The target is the bacterial IS66 family insertion sequence element accessory protein TnpB: MIQVPAQASVFVMHESVSFRNGIDGLAAVARVVLGQVPMSGAFFVFRNRGRHMLRILYYDGGGFWLCTRRLSKGRFSNWPTGDGTQPCSPLLARDLQVLIWGGDPSSCSFPELWRKIA

The starting binder was a 118-residue nanobody: EVQLVESGGGLVQPGGSLTLSCAASGFTISSYSMAWYRQAPGKKRELVAGISTEGTTFYMDSVKGRFTISRDNAKNSVYLQMNSLRAEDTAVYYCAAIDPKRGSYAYWGQGTLVTVSS

This is the structural model for those sequences.
């Protein structure tokens, strides 16, 4: 299973993309459509047209990884859609874990992140 | 003043072709990713195609193989060649400049209407 650091920047593209796009194609989507630096170490999350697969693209300082998850049943129905002003939504690493399992991060109850630090 | 001005829209029969142009003024497109969006009546705006500062292109599956995006930095313009047009391509088409530092849409055009009808 992919390990996403708790402090990682995660960007989820709203529109589905063709998974015929490999690493270079999805890096181009991140640059062109998401306005992000593909080699920044951020995690870029994409859903296929059939909404039953997702991919995660990230650069680890020495190379790109492209991770693919295909659901055995169902679809990624709780995908972030935003308000139309941006092509992607930022996501917390914990919310990405909920999304990877096909859940709805907005429906999850989490402990408070931290106590106030004096 | 910063502007993106789309032109080239019109009425065309199914199977026909149009070339859309997007002329930028008040800034140079060379530092921006550029994208075309469209919005059909009663529908949400959707991404059509994008092109990076280096010329790397991306197309949504609904238009791949039929549409071609290009940029001419010397003319400060972006183009969308639309071939094999279908009724479902009827929409207002918008040009957008994407700010690579903010990951957001820096500038939008006002749109040009494309109607595909017999």

The site centered on a largely hydrophobic helical stretch of the target, including A28, V29, R31, V32, V33 and L34. Beside it lay the target's G84 to P87 loop and its strand residues F11 and C88. At the start, binder S33, L47, F58 and I98 rested on the helical valines, while S104 and Y105 met the loop. Numbering runs sequentially along each chain, not by an antibody scheme. Every structure and outcome here reflects a prediction model's view of the interface, not an experiment.

## Variant 1: positions 52 and 100

Carrying S52->F in CDR2 and P100->D in CDR3, the binder was predicted to underperform the starting design. S52 had grazed target R31 and V32, and P100 had grazed target G35. The variant could not be placed reliably. A phenyl ring may have crowded the helix, but the two swaps cannot be judged separately.

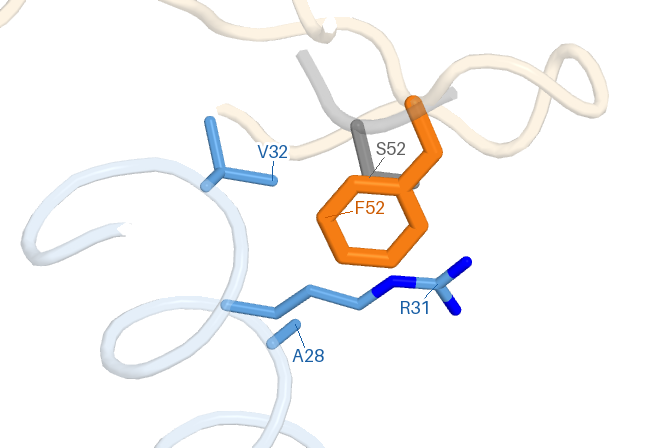
S52->F near target A28, R31 and V32, with the old side chain gray, the new one orange and target residues blue. Only one of the repeated predictions is pictured each time, with dashes for its possible hydrogen bonds; the discussion ignores those that don't recur across predictions.

## Variant 2: position 103

The swap G103->L was made in CDR3, and predicted binding improved. Glycine had only skimmed the target, whereas leucine reached target F11, Q36 and C88, and binder P100 settled against target G35. The added side chain probably covered hydrophobic surface that glycine left open. This became the running best.

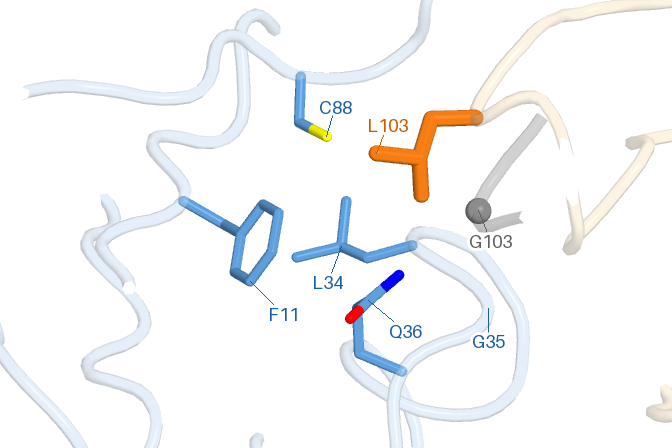
G103->L with target F11, L34, G35, Q36 and C88.

## Variant 3: positions 51 and 104

With I51->F in CDR2 and S104->H in CDR3, modelled affinity was compromised. Both original residues were peripheral, I51 near target V32 and S104 along target T85 to P87. No dependable pose emerged to show whether either ring was at fault.

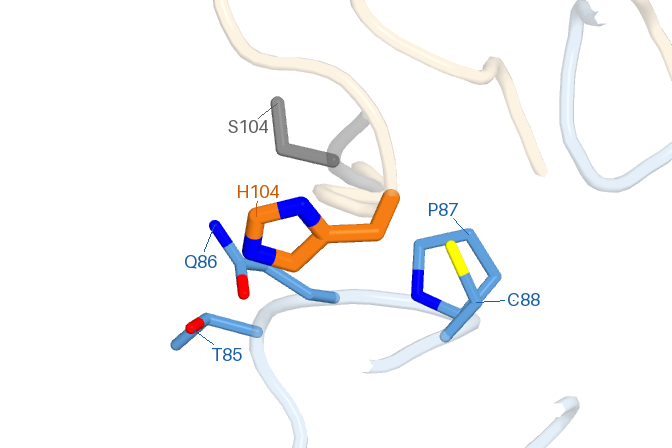
S104->H, laid onto the earlier pose, with target T85, Q86, P87 and C88.

## Variant 4: position 104

The binder with S104->G was a weaker predicted hit than the running best. Glycine still brushed the target loop, and binder L103 gained target P90. However, binder S33 lost its hydrogen bond and packing with target V32, and binder P100 left target G35. Glycine may have loosened CDR3, with effects beyond its own position.

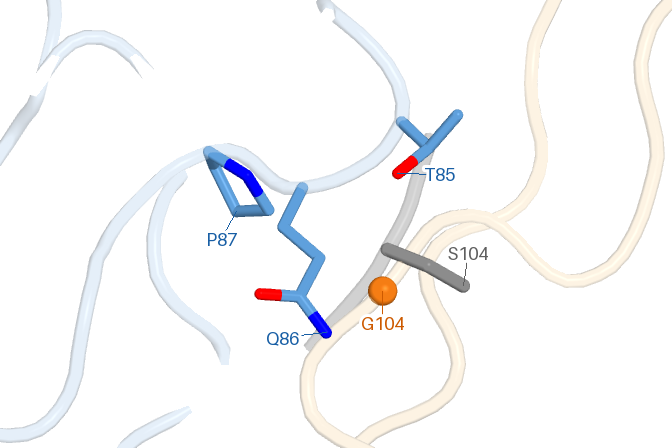
S104->G beside target T85, Q86 and P87.

## Variant 5: position 54

Carrying E54->D in CDR2, the binder outperformed the running best in predicted binding. Glutamate had hardly engaged target R31, but aspartate formed a salt bridge with it, suggesting that the shorter side chain placed the same charge better. That apparently outweighed lost packing of binder S33 on target V32, and of binder L47 and I98 on target V33. D54 was carried forward with L103.

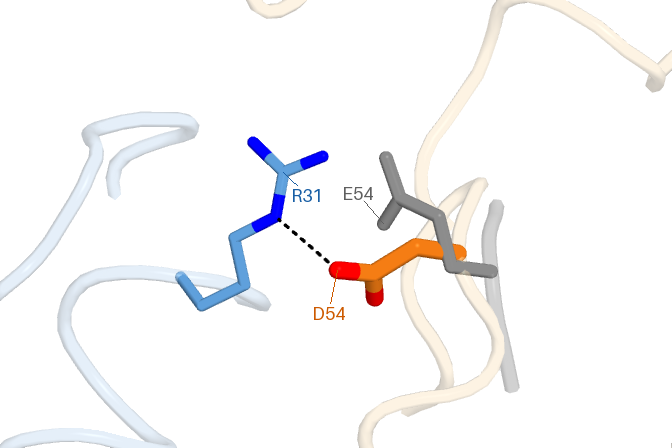
E54->D with target R31.

## Variant 6: positions 51 and 98

The swaps I51->V and I98->F were made together, and predicted binding declined sharply. I51 had lain at the edge of target V32, while I98, in CDR3, lightly touched target V32, V33 and P87. The new pose was uncertain. The ring may have been too bulky between helix and loop, though trimming position 51 could also have mattered.

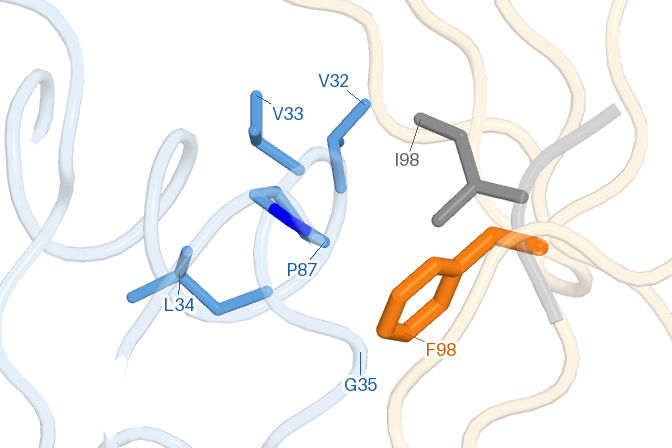
I98->F with target V32, V33, L34, G35 and P87.

## Variant 7: position 33

For S33->V in CDR1, computed affinity was severely compromised. Serine had hydrogen-bonded to the backbone of target V32, and the variant found no convincing placement. Valine has no hydroxyl and adds a branch, so this position probably needed a small polar group despite its hydrophobic neighbor.

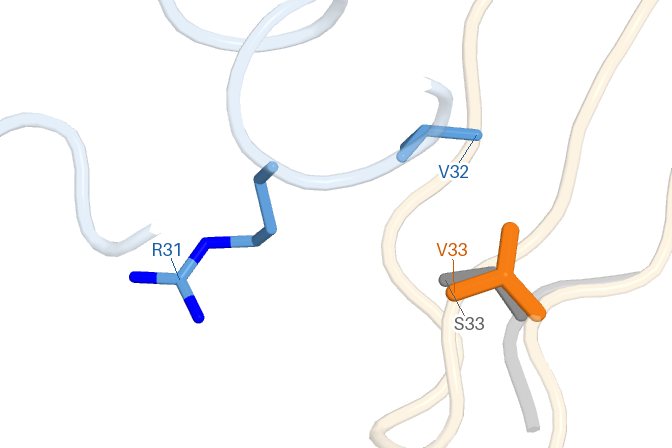
S33->V beside target R31 and V32.

## Variant 8: position 103

The binder with L103->P was predicted to be a weaker hit. Proline kept leucine's contacts with target F11, Q36 and C88. In CDR2, however, D54 lost its salt bridge to target R31, and T56 came off target A28 and R31. New contacts from binder S33 and L47 did not compensate. Proline's constrained backbone may have shifted how the whole binder sat.

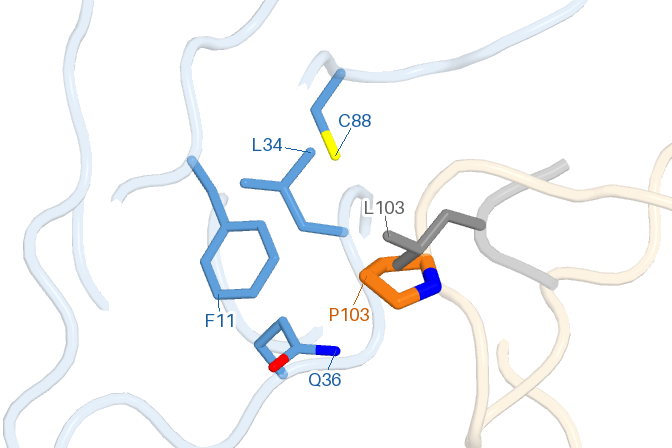
L103->P with target F11, L34, Q36 and C88.

## Variant 9: positions 57 and 103

Carrying T57->L in CDR2 and L103->I, the binder was predicted to outperform the running best. Position 57 stayed marginal, near target A28. Isoleucine at 103 lay against target L34 and P87 instead of F11, Q36 and C88. Framework R45 and E46 gained salt bridges with target E15 and R49, respectively, and binder S33 regained packing on target V32. Binder S52 and P100 lost their packing against target R31 and G35. Neither swap can take sole credit, and both were carried forward.

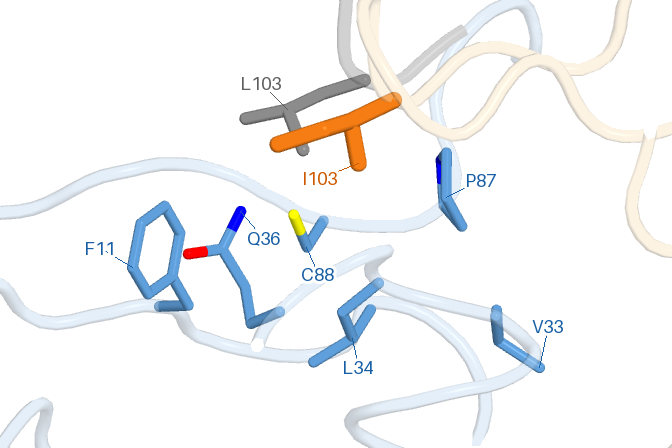
L103->I with target F11, V33, L34, Q36, P87 and C88.

## Variant 10: position 103

The swap I103->G was made, and modelled binding declined. Isoleucine's packing against target L34 and P87 dwindled to glancing contact, with no changes elsewhere. This again suggested that the patch favored an aliphatic side chain.

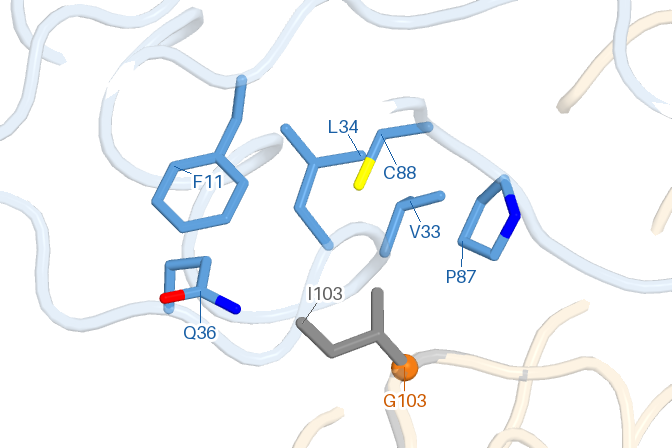
I103->G with target F11, V33, L34, Q36, P87 and C88.

## Variant 11: position 52

With S52->D, expected affinity was badly compromised. Serine had fitted against target V32, and the aspartate variant had no trustworthy pose. Although target R31 was nearby, pressing a carboxylate against valine probably cost too much in lost hydration.

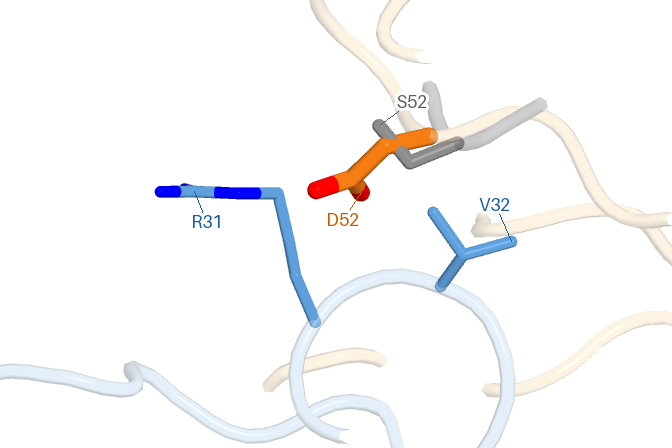
S52->D beside target R31 and V32.

## Variant 12: position 51

The binder with I51->L was a far weaker predicted hit. Both isomers only grazed target V32. Elsewhere, binder I103 traded target L34 and P87 for F11, binder D61 lost target R20, and binder R45 and S52 gained contacts. These shifts do not readily explain so large a drop. Isoleucine may have supported the shape of CDR2.

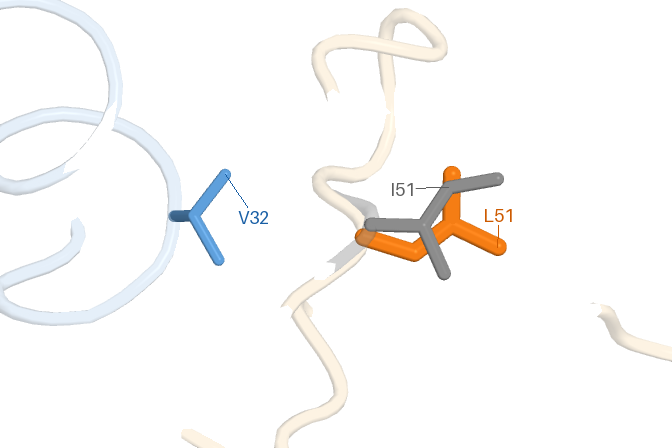
I51->L with target V32.

## Variant 13: positions 52 and 104

Carrying S52->E and S104->L, the binder fell far short of the running best in predicted binding. S52 had sat against target V32 and S104 had skirted the target loop, but their replacements could not be located with confidence. A charge penalty at 52 would agree with the aspartate result, although leucine's share is unknown.

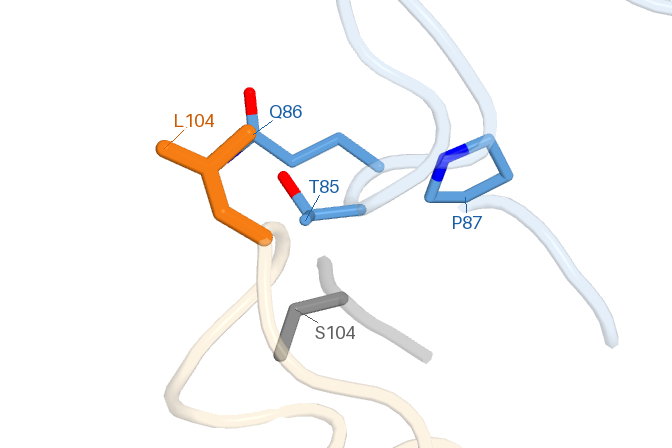
S104->L, laid onto the earlier pose, with target T85, Q86 and P87.

## Variant 14: position 105

The swap Y105->H was made in CDR3, and computed binding declined steeply. Tyrosine had lain across target T85, Q86 and P87, with a main-chain hydrogen bond to the backbone of T85. Histidine kept that bond but packed only against P87, while binder I103 gained target C88. The larger ring's coverage of the loop therefore seemed important.

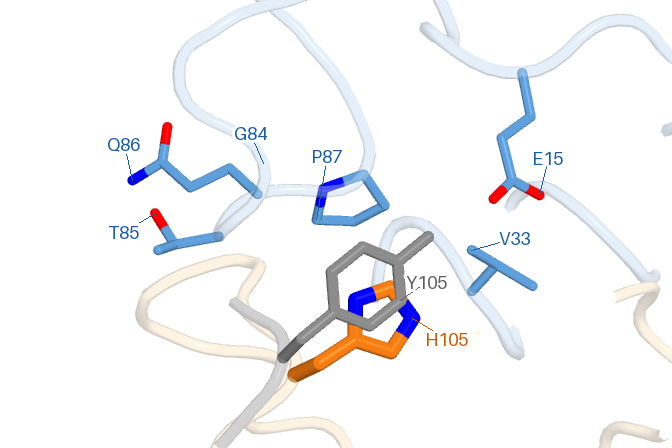
Y105->H with target E15, V33 and G84 to P87.

## Variant 15: position 105

For Y105->P, predicted affinity was heavily compromised. No reliable complex was obtained. Proline lacks both an aromatic ring and a backbone NH, so it plausibly sacrificed the loop packing and perhaps the hydrogen bond to target T85.

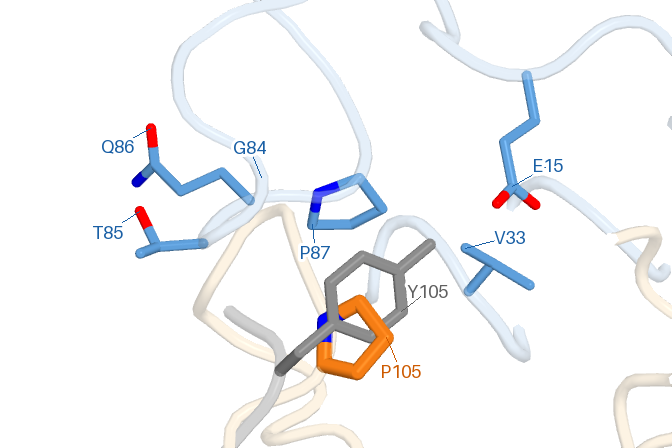
Y105->P, laid onto the earlier pose, with target E15, V33 and G84 to P87.

## Variant 16: position 105

The binder with Y105->R was a much weaker modelled hit. Arginine lost the bond to target T85 and merely brushed P87, while binder I103 came away from target L34 and P87. Gains at target R31 and G35 did not make up for this. A flexible, charged chain was apparently a poor substitute for a flat ring.

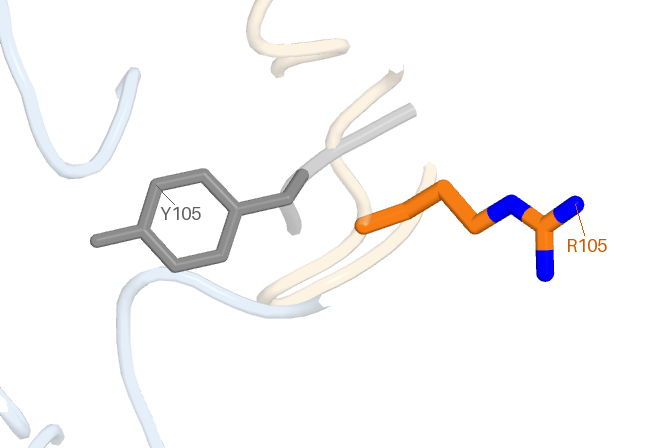
Y105->R, with the old binder laid onto the new pose.

## What the target wants

The best design was variant 9, which differed from the start by E54->D, T57->L and G103->I and was predicted to bind far better, with a moderately confident interface.

Its sequence was: EVQLVESGGGLVQPGGSLTLSCAASGFTISSYSMAWYRQAPGKKRELVAGISTDGTLFYMDSVKGRFTISRDNAKNSVYLQMNSLRAEDTAVYYCAAIDPKRISYAYWGQGTLVTVSS

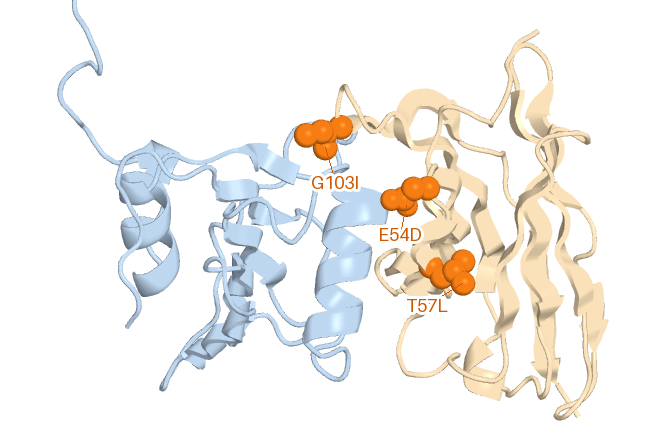
The final complex, with the target pale blue, the binder pale orange and side chains that differ from the start as orange spheres.

Along the target helix, the predictions favor small polar binder residues: serine at 33 to bond with the backbone of target V32, serine at 52 against that same valine, and aspartate at 54 to pair with target R31. Binder L47, T56, F58 and I98 supplied the surrounding packing, and R45 and E46 added salt bridges, though none of these was tested alone.

At the target loop, they favor tyrosine at binder position 105, covering target T85 to P87, and isoleucine or leucine at 103 for the adjoining hydrophobic surface. They also favor keeping binder I51 and S104, despite their slight contacts. The swaps to avoid, on these predictions, are valine at 33, negative charge at 52, glycine or proline at 103, glycine at 104, and histidine, proline or arginine at 105.